# Antibody variable-domain changes against odorant-binding protein 28a

A helical methionine, lying between a leucine patch and a row of glutamates, marks the site on the target, general odorant-binding protein 28a of Drosophila melanogaster. All structures and binding effects here are predictions and may be mistaken.

Target: FDEKEALAKLMESAESCMPEVGATDADLQEMVKKQPASTYAGKCLRACVMKNIGILDANGKLDTEAGHEKAKQYTGNDPAKLKIALEIGDTCAAITVPDDHCEAAEAYGTCFRGEAKKHGLL

Starting antibody Fv: VH: QVQLVQSGAEVKKPGASVKVSCKASGYTDTDYYMHWVRQAPGQGLEWMGRIYVKKGLKKYAPRLQDRVTMTRDTSTSTVYMELSSLRSEDTAVYYCARQDVSGPLYWGQGTTVTVSS VL: DVVMTQSPLSLPVTLGQPASISCKSSQSLQDIFDYDNLNWFQQRPGQSPRRLIYEASKRDSGVPDRFSGSGSGTDFTLKISRVEAEDVGVYYCMQDFAYTFTFGQGTRLEIK

Folding the sequences together gives this model.
């Protein structure tokens, strides 16, 4: 596992998504800094990225199986980090989200940030 | 080891355009960013922009975005920077710099562009 | 836009003595993995820039261990423990967050 490669793939996806959703550099900065999206275009950026990496399905719902595979990728298979990432993913997959995929992505992001703080990761 | 070889020096008149090439050799793929950085005589380094060679994704410095174009030819491992509407203050050494995701940062030898009437 | 501010801009140093250069960023350079996207470059007269330090504190390949980087977030320092004659040149800090570059103004190191 290589955090630099993971970041590069995330940034590639984000930059490809930005023209599609009308997101700005400020929206990208919010996402990279793990902050709530302040614009609708910023929420759509996150939805587009989540769909591109495969953790958000075509219906705007979190794909638990894909989320588990990404958790392995991003934690470098560190057993302690992986366990926490899987717990957060399973918890957040169970929440109710809006039908709007952009709002759904931000609702999942809010859940992820809240769960990460609960585990002392933020 | 990656080596970057740039095209030769250019002398241009105000209002013209210049196109500088940067050819990568050695182990090369397309999964890297090629940056362009210039340095006017006696001045510091100024970032002009970059292109992600694999996908052609571009970002330019705001001060130059109306005049700069970056392109790539993956078949020849060559990246180009074109600067239009040249002014005397564009006189500088122009460097390409390759940023791999994980690895060293490589620099070209520099290309002197002189803009004079 | 990120602003990078170096001090001092001119640094005369006696051979064999330490040197220290400060770099301040207008905003945090930490990425999503908390790496500091801060680099230090050396440019000798008539040469291309050469990277000395990446990720604030990691020496690039072939860089002597008398060069060290420290700091995080917004405040960074390059130190040369014992200046040698070949260290003459201009030193730049540079941020590369999100694969864009912003350079500091440069610090001219001279032997007095």
């Amino acid at each position: 596992f290589d955090e630099k490669e993971a970041l590069a793939k995330l940034m590639e996806s984000a930059e490809s998504c930005m023209p599609e959703v009308g997101a700005t550099d400020a929206d990208l900065q919010e996402m990279v800094k793990k902050q709530p999206a302040s614009t609708y275009a910023g929420k759509c950026l996150r939805a587009c990225v989540m769909k591109n990496i495969g953790i958000l399905d075509a219906n705007g719902k979190l794909d638990t199986e894909a989320g588990h595979e990404k958790a392995k990728q991003y934690t470098g298979n560190d057993p302690a980090k992986l366990k926490i990432a899987l717990e957060i993913g399973d918890t957040c997959a169970a929440i109710t989200v809006p039908d709007d995929h952009c709002e759904a992505a931000e609702a999942y992001g809010t859940c992820f940030r809240g769960e990460a703080k609960k585990h002392g990761l933020l | 080891q990656v080596q970057l070889v740039q095209s030769g020096a250019e002398v241009k008149k105000p209002g013209a355009s210049v196109k500088v090439s940067c050819k990568a050799s050695g182990y090369t793929d397309t999964d890297y960013y090629m940056h362009w950085v210039r340095q006017a005589p006696g001045q510091g380094l100024e970032w002009m922009g970059r292109i992600y060679v694999k996908k052609g994704l571009k970002k330019y410095a705001p001060r130059l975005q109306d005049r700069v174009t970056m392109t790539r030819d993956t078949s020849t491992s060559t990246v180009y920077m074109e600067l239009s509407s040249l002014r005397s203050e564009d006189t500088a050494v122009y460097y390409c710099a390759r940023q791999d995701v994980s690895g060293p940062l490589y620099w070209g030898q520099g290309t002197t562009v002189t803009v004079s009437s | 836009d990120v602003v990078m501010t170096q001090s001092p801009l001119s640094l005369p140093v006696t051979l064999g003595q330490p040197a220290s250069i400060s770099c301040k960023s207008s905003q945090s350079l930490q990425d999503i993995f908390d790496y500091d996207n801060l680099n230090w470059f050396q440019q000798r007269p008539g040469q291309s820039p050469r990277r000395l330090i990446y990720e604030a504190s990691k020496r690039d390949s072939g860089v002597p261990d008398r060069f060290s980087g420290s700091g995080s977030g917004t405040d960074f320092t390059l130190k040369i423990s014992r200046v040698e004659a070949e260290d003459v040149g201009v030193y730049y800090c540079m941020q590369d967050f999100a694969y864009t570059f912003t350079f500091g103004q440069g610090t001219r190191l001279e032997i007095k």

Binder residues carry HC (heavy chain) or LC (light chain); unprefixed residues, such as that methionine, M11, belong to the target. Numbering is sequential along each chain. Every mutant is built on and compared with the incumbent, the best design so far.

## 1. HC V53I

HC V53, in CDR-H2, makes no lasting target contact. The mutant ranks about level and is not kept. Isoleucine also stays off the target, which probably explains the tolerance.

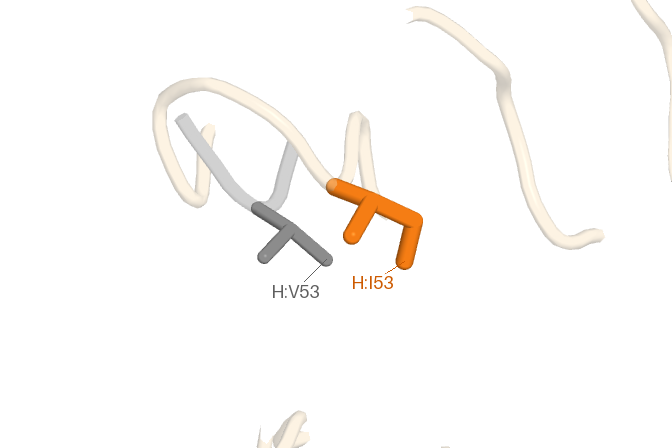
HC V53I, old side chain gray and new orange, with no target residue (blue in other close-ups) near enough to draw. Dashes in these pictures mark polar contacts in a single prediction; the text follows the consensus of the predictions, so the two can differ.

## 2. HC L57Q + HC S102N + LC Q27Y

HC L57 grazes E12, E15 and S16, HC S102 grazes D2, K4 and E5, and LC Q27 hydrogen-bonds to K33. Predicted affinity is far lower, and the incumbent stays. No reliable pose emerges, leaving the cause unresolved.

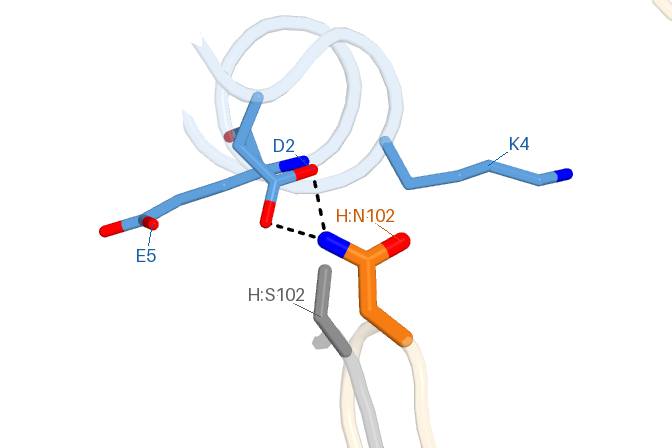
HC S102N beside target D2, K4 and E5.

## 3. HC L57Q + LC F33Y + LC Y99E

HC L57 skims the glutamate row, LC F33 rests against E3, A6 and L7, and LC Y99 covers A8 and M11. The mutant scores far below the incumbent. Its placement is uncertain, but putting a carboxylate against nonpolar A8 and M11 is plausibly costly.

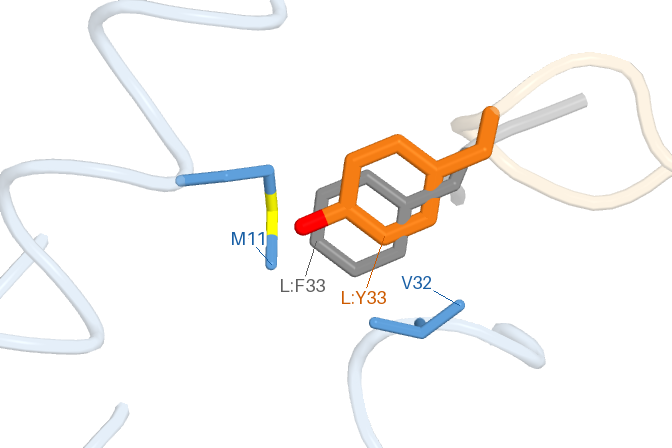
LC F33Y near target M11 and V32, with the old binder overlaid on the new pose.

## 4. LC I32Q + LC F33I + LC Y35D

In CDR-L1, LC I32 contacts L7 and K34, LC F33 covers E3, A6 and L7, and LC Y35 touches K4 and hydrogen-bonds to E3. The mutant ranks far worse. Glutamine bonds to the backbone of M31 and V32, isoleucine meets E3 and K4, and aspartate pairs with K4. These polar gains apparently cannot replace the aromatic packing.

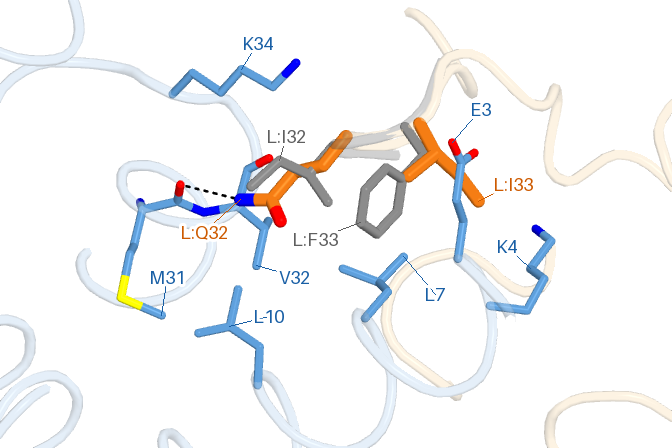
LC I32Q + LC F33I among target E3, K4, L7, M31, V32 and K34.

## 5. HC V101R + LC F33R + LC F97N

HC V101 lies against K4, E5 and A8, LC F33 against E3, A6 and L7, and LC F97 against Q29 and V32. Predicted affinity is much lower. There is no dependable pose; losing three hydrophobic side chains together may be responsible.

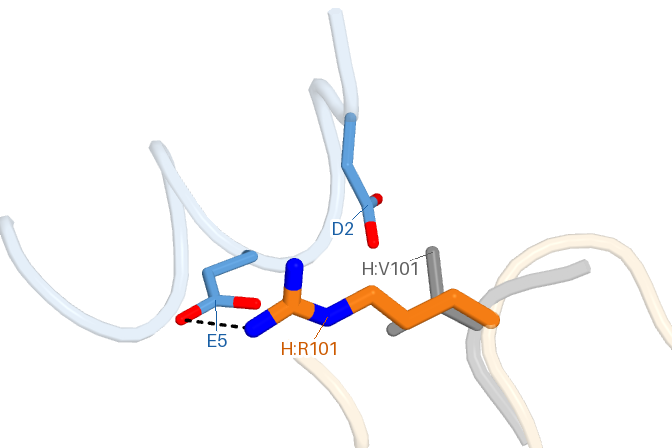
HC V101R near target D2 and E5, with the old binder overlaid on the new pose.

## 6. HC K59R + LC D31W + LC E55F

HC K59 forms a salt bridge with D25, while LC D31 and LC E55 both pair with K4. The mutant scores far below the incumbent. Its pose is unresolved, though replacing both acidic partners of K4 with bulky rings is a likely liability.

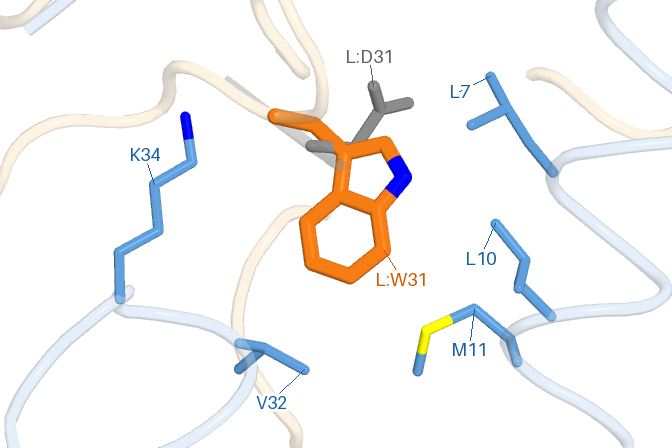
LC D31W near target L7, L10, M11, V32 and K34, with the old binder overlaid on the new pose.

## 7. LC D31M

LC D31 pairs with K4 and leans on L7. This single change ranks far worse. Methionine keeps L7 but loses the salt bridge, and LC F33 leaves A6 and L7. In this background, aspartate may help position the loop.

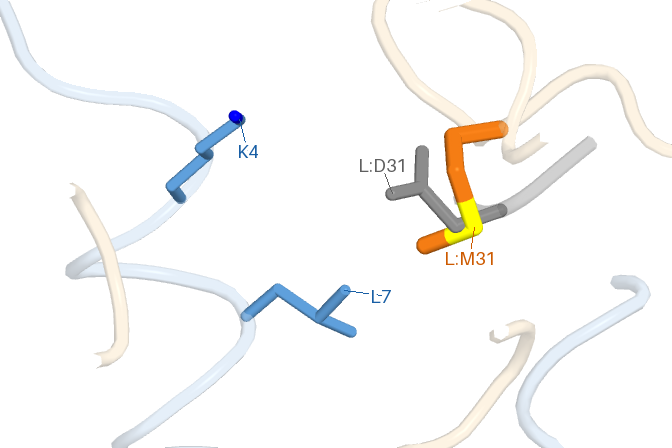
LC D31M beside target K4 and L7.

## 8. LC A98V

LC A98, in CDR-L3, only brushes M11, E15 and Q29. Predicted affinity is slightly higher, and the mutant becomes the incumbent. Valine reaches M11 and V32, probably filling nonpolar space that alanine leaves open. HC K54 also gains a salt bridge with E12.

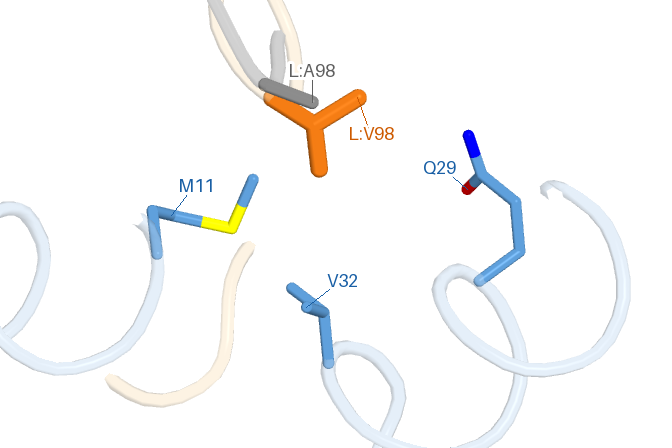
LC A98V beside target M11, Q29 and V32.

## 9. LC Y35H + LC F97L + LC V98N

LC Y35 contacts E3 and K4, LC F97 covers Q29, V32 and K33, and LC V98 meets M11 and V32. The ranking hardly moves, and the incumbent stays. Histidine preserves the E3 hydrogen bond and asparagine still touches M11. Leucine has no lasting contact, suggesting that the phenyl ring is dispensable.

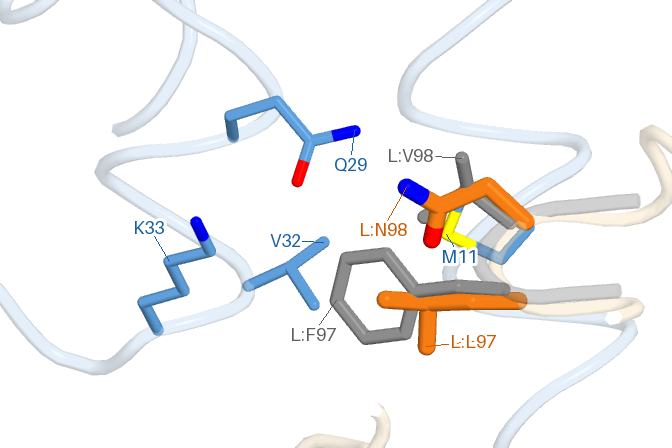
LC V98N + LC F97L beside target M11, Q29, V32 and K33.

## 10. HC D31R + HC L57F + LC D31I

HC D31 sits near like-charged E5, and HC L57 grazes E12, E15 and S16. LC D31 now touches only L7, without its K4 bridge. The mutant ranks better, and all three changes carry forward.

Arginine pairs with E5, phenylalanine settles over E12, E15 and S16, and isoleucine brushes V32. Relieved repulsion and broader packing may both contribute, while the LC aspartate has no bridge left to lose.

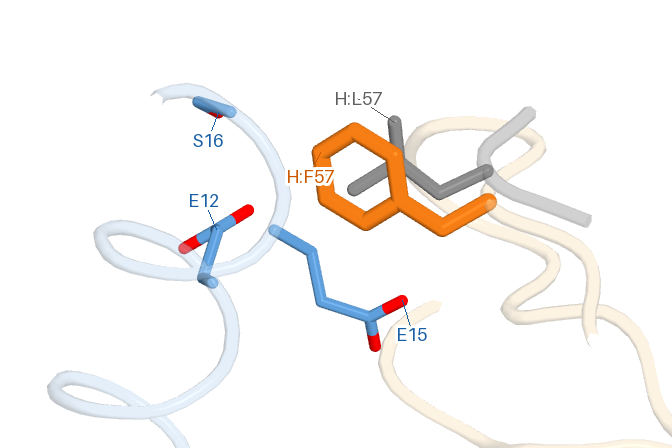
HC L57F beside target E12, E15 and S16.

## 11. LC F97L

LC F97 covers Q29, V32 and K33. Predicted affinity is essentially unchanged, and the change is not kept. Leucine merely skims K33, while LC I32 gains L10 packing and a backbone hydrogen bond with V32, possibly compensating.

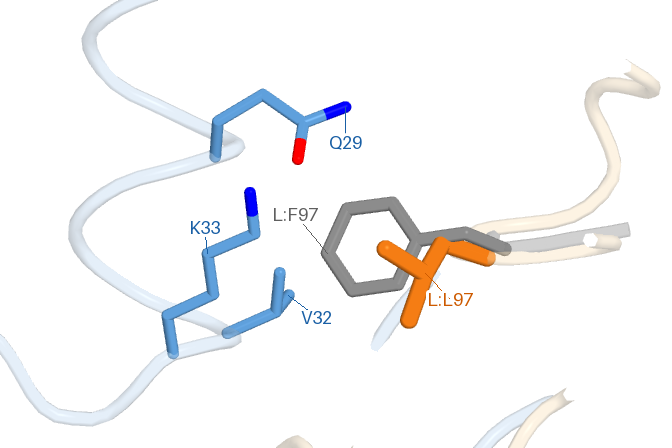
LC F97L beside target Q29, V32 and K33.

## 12. HC K58I + LC Q30V + LC F97L

HC K58 and LC Q30 lack stable target contacts; LC F97 covers Q29, V32 and K33. The mutant scores slightly above the incumbent and replaces it. Of the new residues, only leucine even grazes the target, at K33. Hydrogen bonds appear from HC Y33 to E15, and from the backbones of LC S28 and LC I32 to K33 and V32 respectively, suggesting an indirect gain.

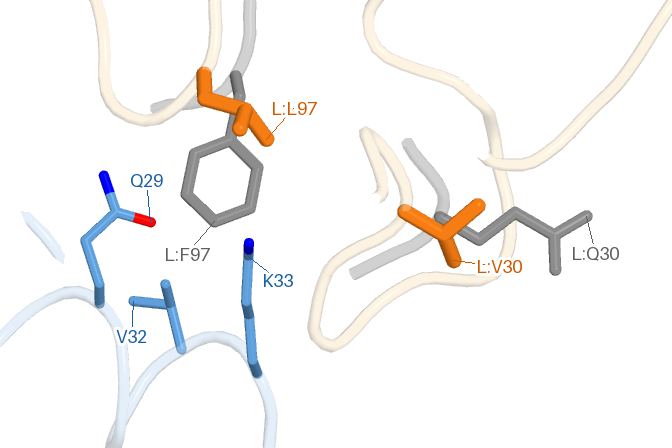
LC F97L + LC Q30V with target Q29, V32 and K33.

## 13. LC I32M + LC Y35M + LC V98N

LC I32 contacts L10, V32 and K34, LC Y35 lies on E3 and K4, and LC V98 meets M11 and V32. Predicted affinity is far lower. No trustworthy pose explains why. LC V98N is tolerated in mutant 9, so suspicion falls on the methionines or the combination.

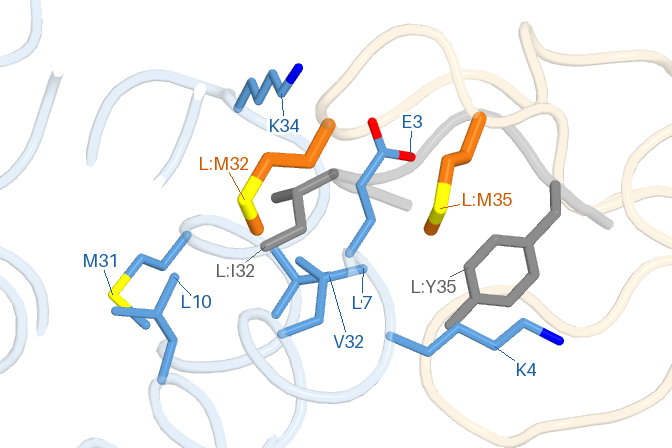
LC I32M + LC Y35M among target E3, K4, L10, V32 and K34.

## 14. HC R31K + HC F57L + LC I31E

HC R31 pairs with E5, HC F57 covers E12, E15 and S16, and LC I31 touches L7 and V32. The mutant ranks about level and is set aside. Lysine keeps the E5 bridge and glutamate keeps L7, but leucine packs loosely. New bridges from HC K55 to E12 and LC D34 to K34 may offset the lost packing and hydrogen bonds.

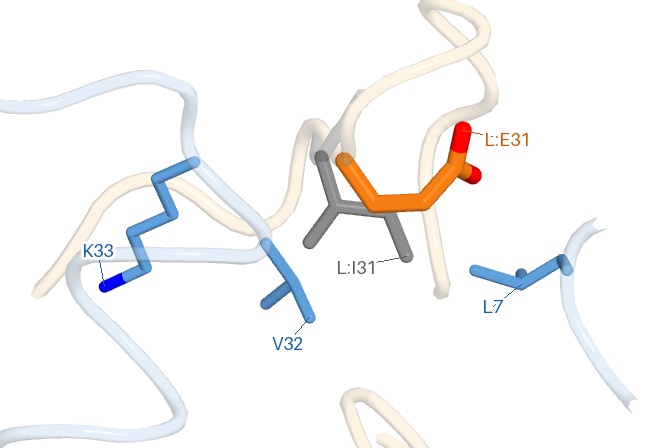
LC I31E beside target L7, V32 and K33.

## 15. HC D29S + HC P104G + LC I32M

HC D29 and HC P104 have no persistent target contacts; LC I32 touches L10, V32 and K34. Predicted affinity is slightly higher, and all three changes are kept. Methionine retains L10 and V32, with backbone hydrogen bonds to V32 and now K34, while HC R31 adds a bridge to E12. Altered loop geometry may help, but no change is isolated.

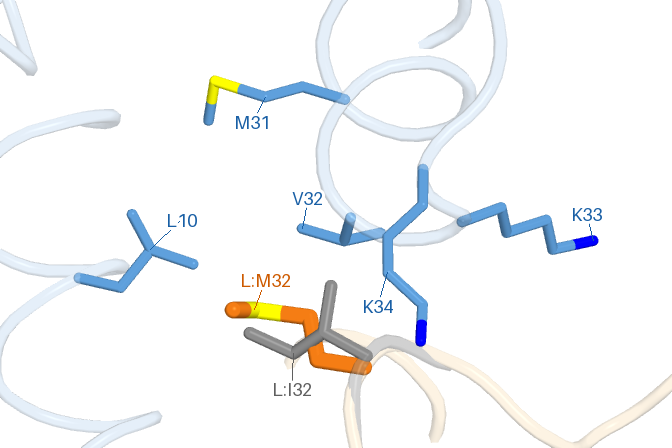
LC I32M beside target L10, V32 and K34.

## 16. HC Y33W + HC K59S + LC Y35R

HC Y33 hydrogen-bonds to E15, HC K59 pairs with D25, and LC Y35 rests on E3. The mutant ranks far worse and cannot be placed reliably. Losing the D25 bridge may contribute, as may losing the ring at LC 35, a feature shared with mutants 4 and 13.

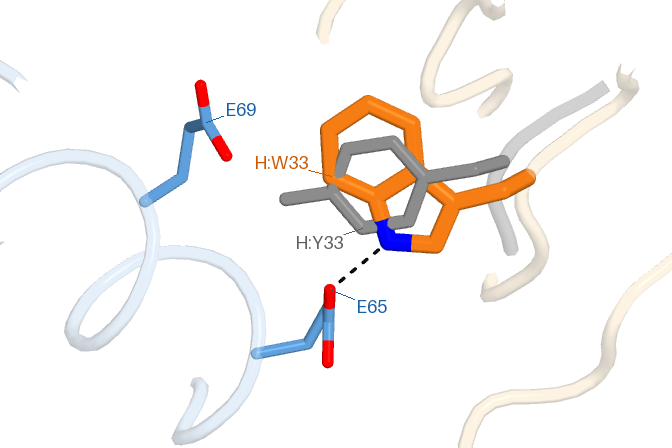
HC Y33W near target E65 and E69, with the old binder overlaid on the new pose.

## 17. HC R31G + LC I31E + LC Y35H

HC R31 bridges E5 and E12, LC I31 contacts L7, V32 and K33, and LC Y35 touches E3. The mutant roughly ties with the incumbent, which stays. Glycine loses both bridges, glutamate only brushes L7 and V32, and histidine hydrogen-bonds to E3. The arginine bridges therefore appear dispensable in this combination.

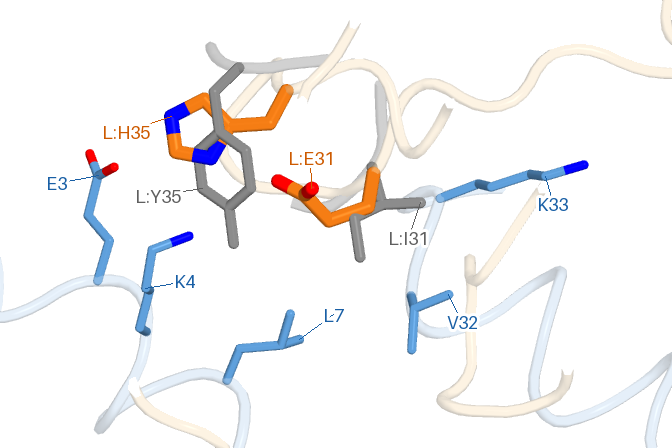
LC I31E + LC Y35H among target E3, K4, L7, V32 and K33.

## 18. HC F57L + LC M32I + LC V98A

These changes restore starting residues where HC F57 covers E12, E15 and S16, LC M32 meets L10 and V32, and LC V98 meets M11 and V32. The mutant scores below the incumbent. Leucine keeps only E15, alanine only M11, and isoleucine shifts its packing from V32 to K34. Reduced coverage probably accounts for the decline.

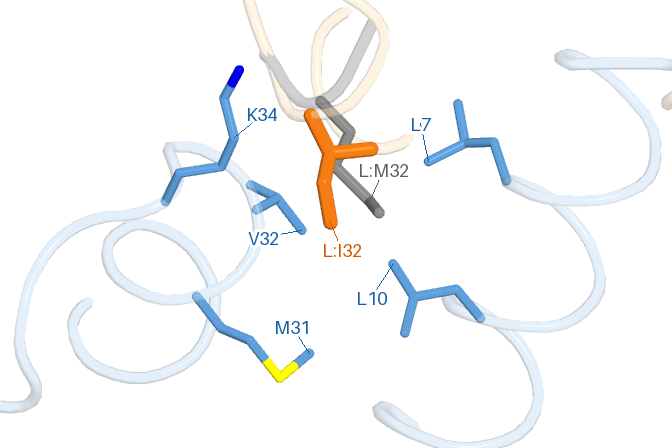
LC M32I beside target L7, L10, V32 and K34.

## Final design and target preferences

Mutant 15 is the overall best, with predicted affinity far higher than the start and a confidently modelled interface. It carries HC D29S + D31R + L57F + K58I + P104G and LC Q30V + D31I + I32M + F97L + A98V.

Final sequence: VH: QVQLVQSGAEVKKPGASVKVSCKASGYTSTRYYMHWVRQAPGQGLEWMGRIYVKKGFIKYAPRLQDRVTMTRDTSTSTVYMELSSLRSEDTAVYYCARQDVSGGLYWGQGTTVTVSS VL: DVVMTQSPLSLPVTLGQPASISCKSSQSLVIMFDYDNLNWFQQRPGQSPRRLIYEASKRDSGVPDRFSGSGSGTDFTLKISRVEAEDVGVYYCMQDLVYTFTFGQGTRLEIK

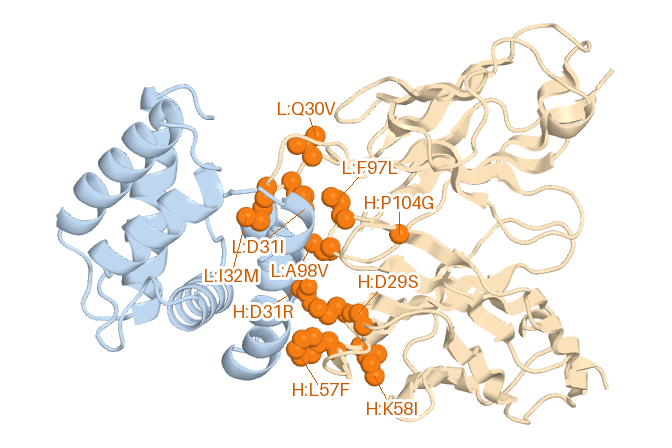
The final complex, target pale blue and binder pale orange, with side chains differing from the start as orange spheres.

The predictions favor hydrophobic coverage of L7, L10, M11 and V32, supplied by LC I31, LC M32, LC V98 and LC Y99. Only the valine has an isolated benefit, and it is slight. They also favor rings near E3: phenylalanine at LC 33, and tyrosine or histidine at LC 35.

Around this patch, complementary charges are preferred: HC R50 with E15, HC K54 with E12, HC K59 with D25 and LC E55 with K4. HC Y33, HC Y52 and HC F57 add hydrogen bonds or aromatic packing along the glutamate row. HC 31 accepts a basic residue or glycine, and LC 97 needs no ring.

The predictions argue against removing an engaged acidic partner of K4 and, on evidence from combined changes only, against stripping the CDR-L1 rings or placing charges at HC 101, LC 33 or LC 99.